Mutations in a minibinder against a bacterial Roadblock/LAMTOR2 domain protein

The starting design was an 81-residue minibinder that paired its fourth strand with a strand of the target, a bacterial Roadblock/LAMTOR2 domain-containing protein, and laid its second helix along the neighboring helical surface. All structures and binding outcomes here were predicted by computer, and none was measured.

Target sequence: MTFSELVQKLQKDYGLEAALVVTTDGLVVDAATASGTEIDAEAIAANAVSGLLMLEALGQEFASTPRQAIIEFDRHLVLVAPLDQDTALVLVAAGSANLGRLRLAVRRLGTLTSEATPSVSA

Starting binder sequence: MKKEIEKLIGDVKVEEIYSDEEVEIKFIFEDDKGTEYRVYRFFEPNIEGFLSISDEVLQKKAEDLAELIKNLVKILEDKNN

The predicted pose of the binder on its target:
């Protein structure tokens, strides 16, 4: 599954306002946004990467592997999770979204990404 | 085994929840209007590591998170309804 296919599937399946794959440098690799949503994906990506780095730094304090971080705002929810060494998944949802369902979706991706590798072509 | 431990640090409330399946560290921030923002961080279980966390480390991490939250609020929620 490509990153483009991943963000489109997640955005659609969970009714997200946005799903992004970002680099650890803060660049948006792929994005899917809901129709009629005005989200500054570049600004979100930059701040989400900062959140990812903070999550990883906290894990180092406890010698524990981070899984994900979720930030609940008044009207929105943002989820950040590492995908691989250089990329992370960022999900933006309405504040009423089912946090447990989103968490489960992301945990399942840990299994899928370990099986999915970039293919040059065969 | 599950444990729930509540800590209060400065202008932020920190909650730690431990189980055999994962560790959760939750930061609860309140802005000057009384709106709460909650940050959940989930990790592989290492209960002994998490029980040894100093309050100073948690306070510093909370300060960094507060700045992140302020930036994201401007991006996502700084529009009047």

Binder Arg38, Tyr40, Phe42 and Glu44 made backbone hydrogen bonds along the target segment from Thr65 to Glu72. Binder Arg41 and Phe43 faced a nonpolar patch around target Leu55 and Leu58, while binder Leu68, Leu72 and Leu76 covered the surface running from target Met54 past Asn47 to Phe73. Binder Glu22 formed salt bridges with target Arg67 and Arg103.

In trial 1, R41A was predicted to stabilize the complex and became the working design. The binder's arginine, on the pairing strand, had lain against target Met54, Leu55 and Leu58, whereas alanine reached only Leu55. Since the design improved with less contact, holding a charged group among these hydrophobic side chains had probably cost more than the packing returned.

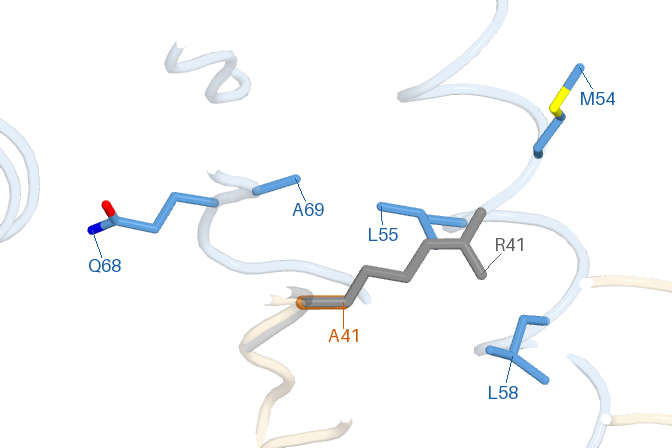
R41A beside target Met54, Leu55 and Leu58, with the old side chain in gray, the new one in orange and target residues in blue. In every panel, a dashed line is a polar contact in that particular model; only those that persist from model to model count as bonds in the text.

Trial 2, E44G/N81R, left the modelled interaction about the same and was not kept. Glycine preserved the binder loop's backbone hydrogen bonds to target Ser64 and Thr65, although target Arg67 lost its salt bridges to binder positions 44 and 22. The binder's last residue made no lasting contact in either form.

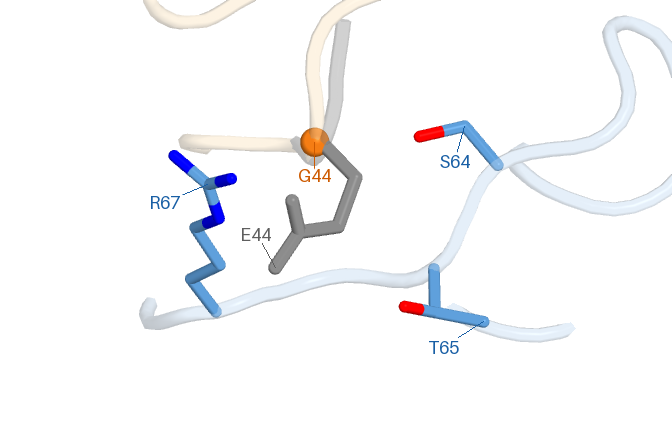
E44G beside target Ser64, Thr65 and Arg67.

The predicted effect of L68I in trial 3 was neutral, so leucine stayed. On the binder's second helix, isoleucine still met target Asn47 and Met54 and also reached Ser50. The site appeared to accept either branching pattern in a hydrophobic side chain of this size.

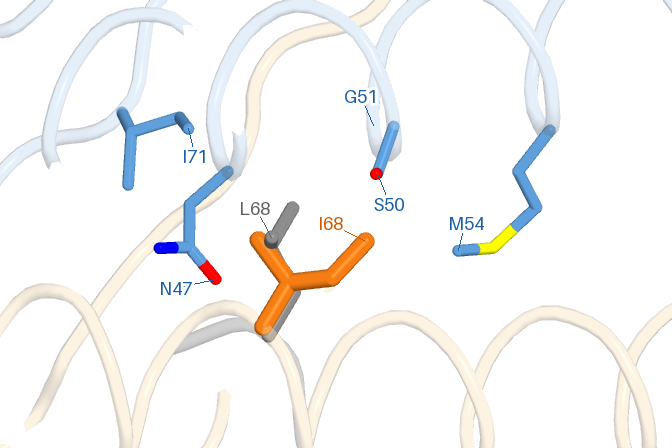
L68I near target Asn47, Ser50 and Met54.

With F50V/L72M in trial 4, the modelled interaction got stronger, and both mutations were carried forward. Valine in the binder's first helix touched target Phe62, as phenylalanine had. In the second helix, Leu72 had met target Asn47 and Phe73, and methionine extended this to Ile44, Ala48, Ile71 and Val78. Its longer, flexible chain plausibly filled this mostly nonpolar site better, though neither mutation was tested alone.

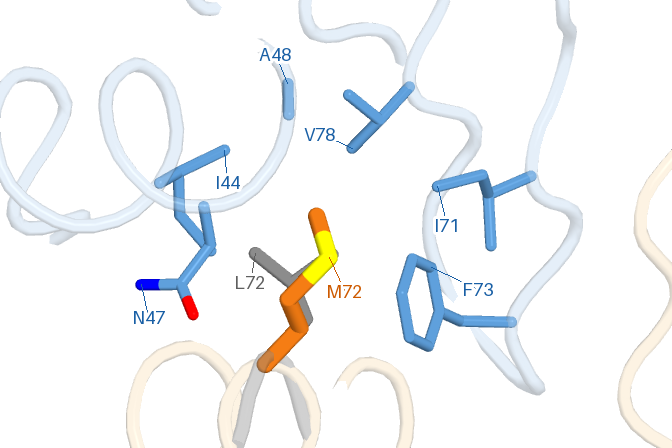
L72M among target Ile44, Asn47, Ala48, Ile71, Phe73 and Val78.

Trial 5, E21Q/M72Q, had a negative predicted effect and was dropped. Binder loop position 21 kept its backbone hydrogen bond to target Arg67, but binder Gln72 retained only target Asn47 and Phe73. Glutamine resembles methionine in length, so its polar amide was the likelier problem near target Ile71 and Val78.

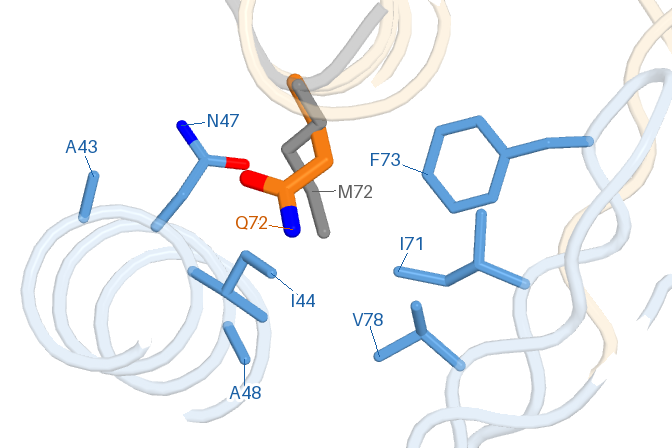
M72Q among target Asn47, Ile71, Phe73 and Val78.

In trial 6, Y37K/Y40E was predicted to destabilize the complex and was set aside. On the pairing strand, binder Lys37 stayed against target Phe73 and added a salt bridge to Asp74. Binder Glu40 kept the backbone bond to target Ile70 but lost tyrosine's packing against Ile70, Glu72 and Leu99. It also replaced a hydrogen bond to target Glu72 with a nearby like charge, and these costs may have outweighed the new bridge.

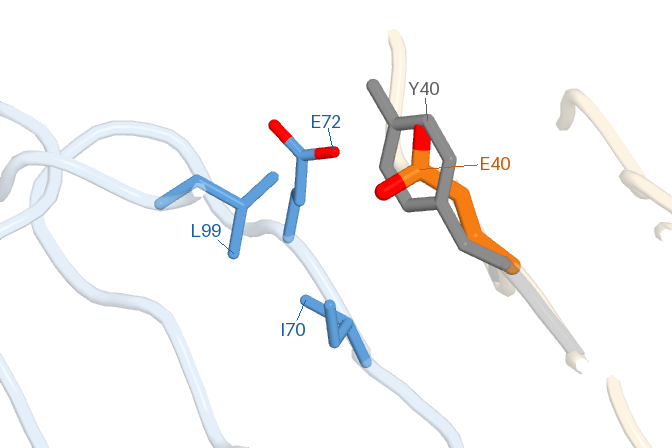
Y40E beside target Ile70, Glu72 and Leu99.

E21K/K61H, in trial 7, made little difference to predicted binding and was not adopted. Binder Lys21 kept the backbone bond to target Arg67. On the second helix, Lys61 had touched only target Leu58, while histidine also met Ala57 and hydrogen-bonded to Glu61. Losses elsewhere, including the contact of binder Tyr40 with target Leu99, may have offset these gains.

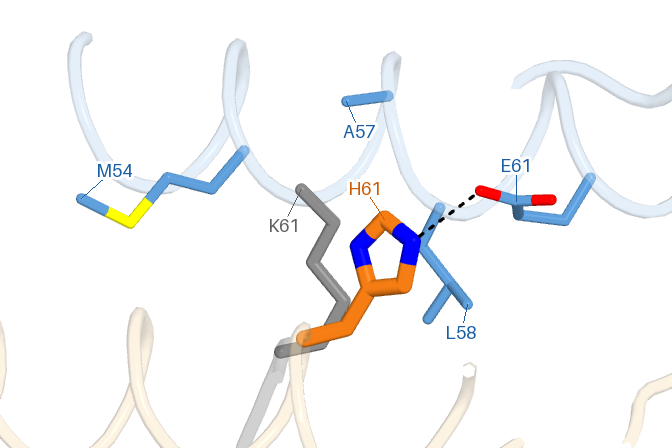
K61H near target Ala57, Leu58 and Glu61.

Trial 8 introduced K61T, with a neutral predicted effect that left the working design in place. Threonine still reached target Leu58, suggesting that neither lysine's length nor its charge was essential at this binder position.

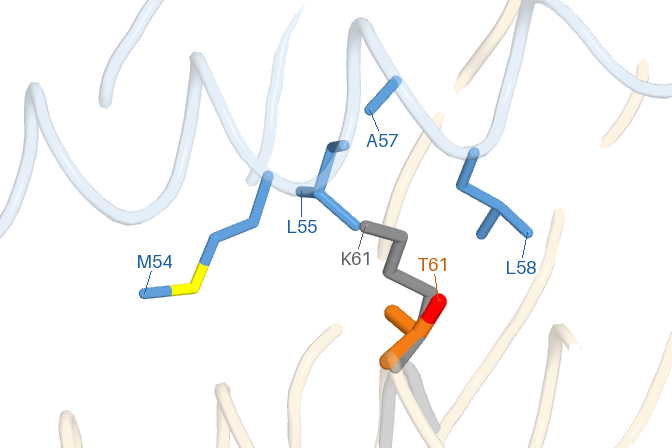
K61T near target Met54, Ala57 and Leu58.

The modelled interaction got weaker with L68Y in trial 9, and leucine was retained. Tyrosine kept target Asn47 and Met54 and added Gly51, but binder Met72 lost target Ile44 and Ile71, and binder Phe43 lost target Leu55. The ring was probably too bulky to fit against the target helix without disturbing its neighbors.

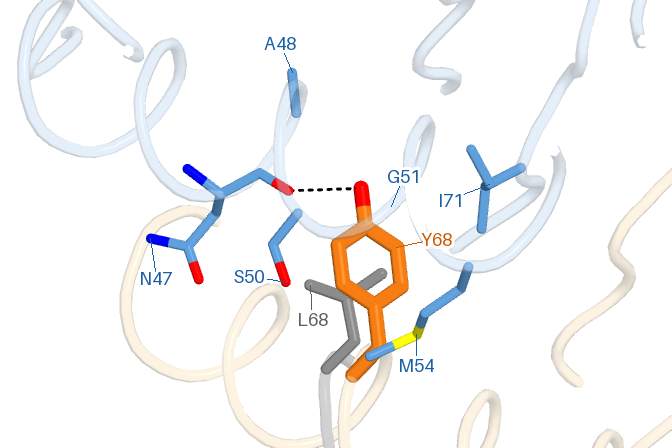
L68Y beside target Asn47, Gly51 and Met54.

In trial 10, E44D left predicted stability essentially unchanged and was not kept. The shorter acid preserved the binder loop's backbone bonds to target Ser64 and Thr65 and its salt bridge to Arg67. Only the packing against that arginine disappeared, apparently at little cost.

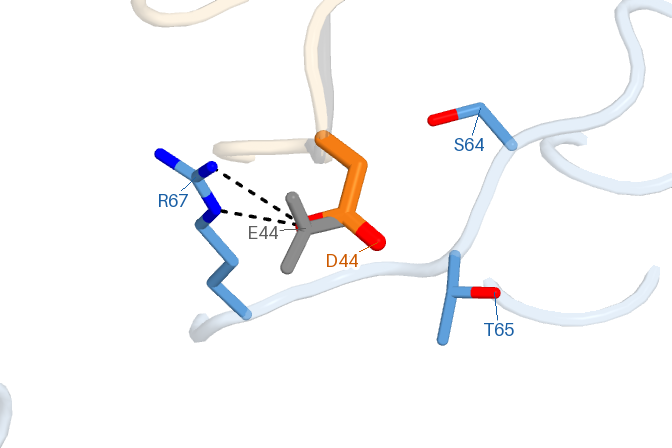
E44D with target Ser64, Thr65 and Arg67.

Trial 11, E44Y/V73L, also had a neutral predicted effect and was passed over. Binder Tyr44 lay against target Arg67 without a salt bridge and kept the same backbone bonds, suggesting that the main chain mattered most here. On the second helix, binder Leu73 touched target Phe73 just as valine had.

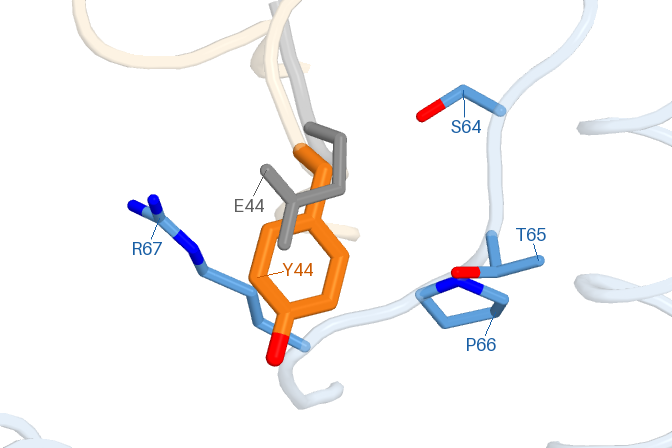
E44Y beside target Ser64, Thr65, Pro66 and Arg67.

For E44T/V57Y in trial 12, the predicted effect was negative, and the pair was discarded. Binder Thr44 traded the salt bridge with target Arg67 for extra hydrogen bonds to Ser64 and Thr65. On the second helix, Tyr57 added target Leu58 to valine's contact with Glu61, while binder Phe42 lost target Ile70. These contacts did not clearly explain the decline or single out either mutation.

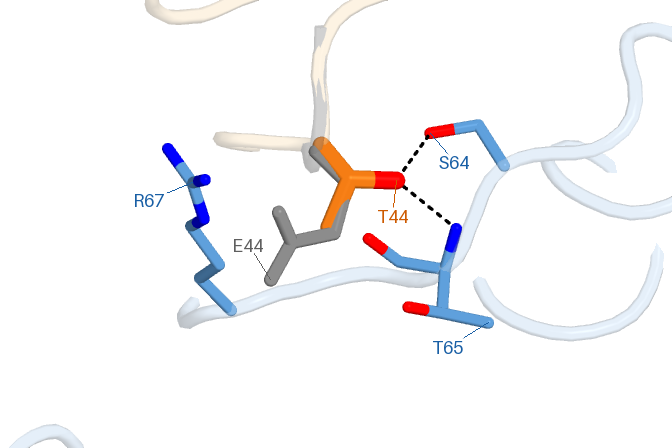
E44T near target Ser64, Thr65 and Arg67.

Trial 13, A41M/I53L, was predicted to stabilize the complex, and both mutations entered the working design. Binder Met41 added target Met54 to alanine's contact with Leu55, recovering some of the original arginine's reach without its charge. In a binder loop, Ile53 had touched only target Phe62, whereas leucine also met Leu58 and Glu61. Fuller coverage of this hydrophobic helix face was a likely cause, though each mutation's share remained unknown.

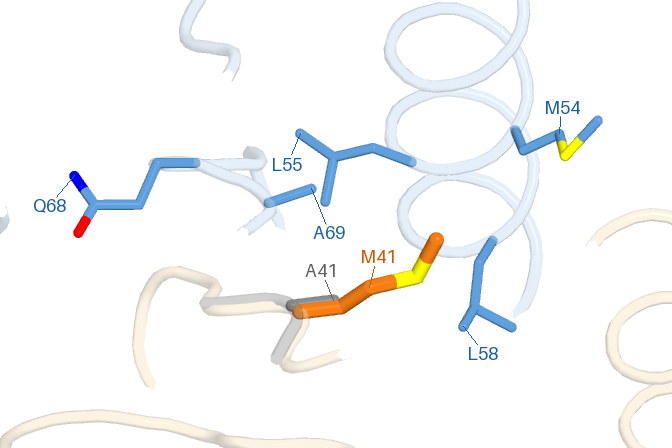
A41M beside target Met54, Leu55 and Leu58.

With Y40H/D64N in trial 14, the modelled interaction held steady, and neither mutation was kept. Binder His40 lay against target Ile70 and Leu99 and hydrogen-bonded to Glu72, so a smaller polar ring seemed able to stand in for tyrosine. On the second helix, Asn64 maintained aspartate's contact with target Met54.

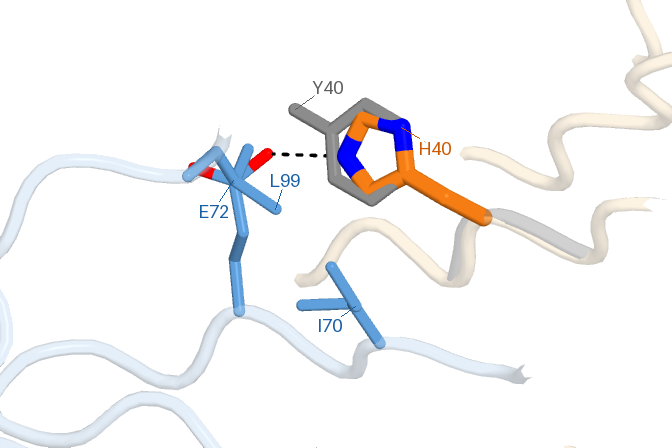
Y40H beside target Ile70, Glu72 and Leu99.

In trial 15, T35I/Y40H produced no clear change in predicted binding, and the working design stood. Binder Ile35, on the pairing strand, touched target Asp74 as threonine had, and histidine behaved as before. Salt bridges from binder Glu22 to target Arg107 and from binder Arg38 to target Glu72 disappeared without an evident penalty.

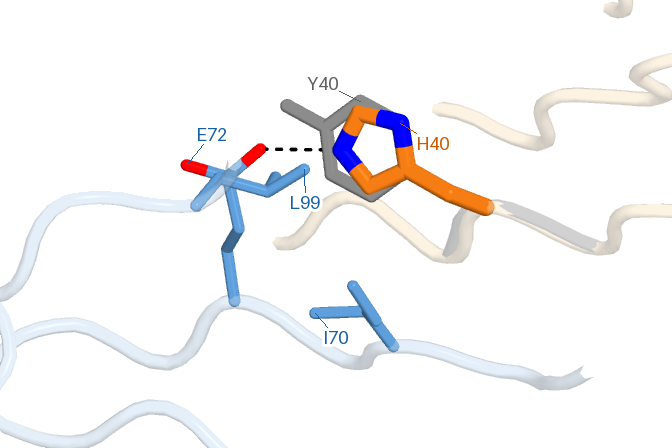
Y40H with target Ile70, Glu72 and Leu99.

E22I/V57I weakened the modelled interaction in trial 16 and was dropped. Glu22, on the binder's third strand, had formed salt bridges with target Arg67, Arg103 and Arg107, while isoleucine merely rested against Arg67. Binder Ile57 kept valine's contact with target Glu61, so removing the acid from the arginine cluster was the more plausible cause.

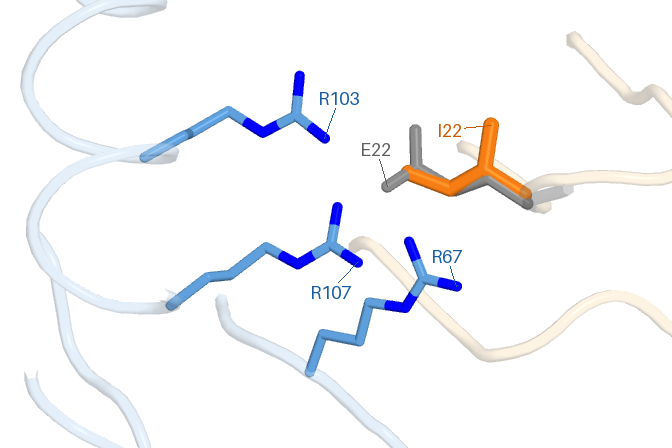
E22I near target Arg67, Arg103 and Arg107.

Trial 17, L53Y, was predicted to destabilize the complex, so leucine remained. Tyrosine kept target Phe62 but lost Leu58 and Glu61, and binder Val23 and Ile25 lost contact with target Phe62 and Leu58, respectively. The large, rigid ring presumably fitted this cluster less well than an aliphatic side chain.

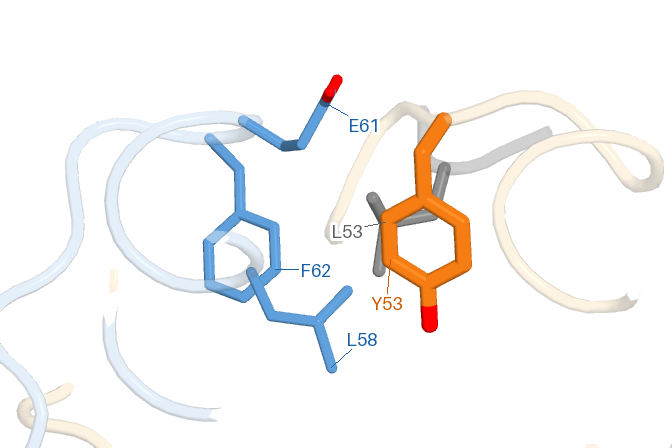
L53Y beside target Leu58, Glu61 and Phe62.

The predicted effect of Y40H/K79P in trial 18 was negligible, and the pair was not adopted. Binder His40 again preserved tyrosine's contacts. Lys79, in the binder's terminal loop, had only grazed target Arg75, so little seemed lost when proline made no persistent contact.

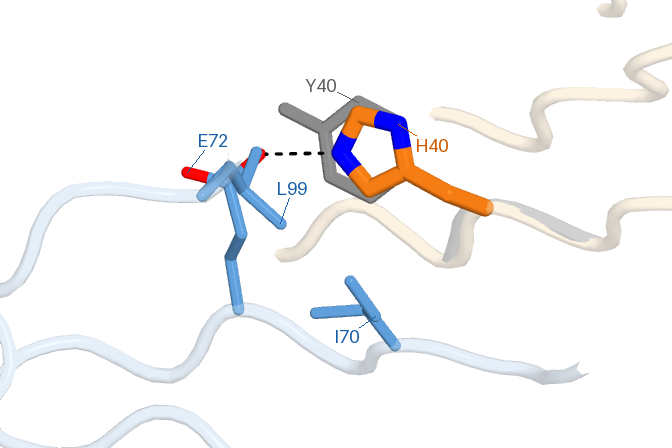
Y40H near target Ile70, Glu72 and Leu99.

In trial 19, L68E/M72H made the modelled interaction much weaker and was rejected. Binder Glu68 gave up leucine's contacts with target Asn47 and Met54, touching only Ser50. Binder His72 met target Ile44, Asn47 and Phe73 but no longer reached Val78. Placing a charge and a polar ring together on this helix face probably disrupted its hydrophobic packing, though their effects could not be separated.

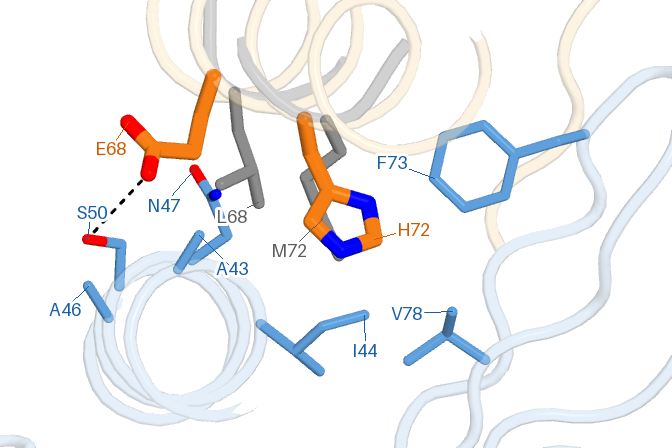
L68E/M72H among target Ile44, Asn47, Ser50, Phe73 and Val78.

The best design overall was the one from trial 13, which differed from the start by R41M/F50V/I53L/L72M. Its predicted binding was far stronger than that of the starting design, and its interface was modelled with confidence.

Final binder sequence: MKKEIEKLIGDVKVEEIYSDEEVEIKFIFEDDKGTEYRVYMFFEPNIEGVLSLSDEVLQKKAEDLAELIKNMVKILEDKNN

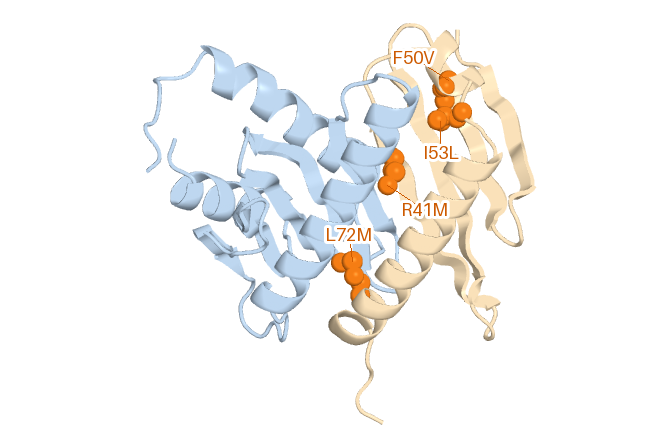
The final complex, with the target in pale blue, the binder in pale orange and side chains that differ from the start as orange spheres.

Against this target, the predictions favored a paired strand flanked by hydrophobic packing. Binder positions 38, 40, 42 and 44 supplied the backbone bonds. Position 40 suited tyrosine or histidine, rings able to cover target Ile70 and hydrogen-bond to Glu72, while binder positions 44 and 61 tolerated varied side chains. The target patch of Met54, Leu55, Leu58 and Phe62 was best matched by binder Met41, Phe43 and Leu53, with Val50 alongside. On the binder's second helix, the predictions favored leucine or isoleucine at 68 and methionine at 72, and they pointed to keeping an acid at binder position 22 opposite the target's arginines.

The clearest things to avoid in the binder were arginine at 41 and tyrosine at 53 or 68, each isolated by a single mutation. Paired mutations also argued against glutamate at 40 or 68, glutamine or histidine at 72, and isoleucine at 22.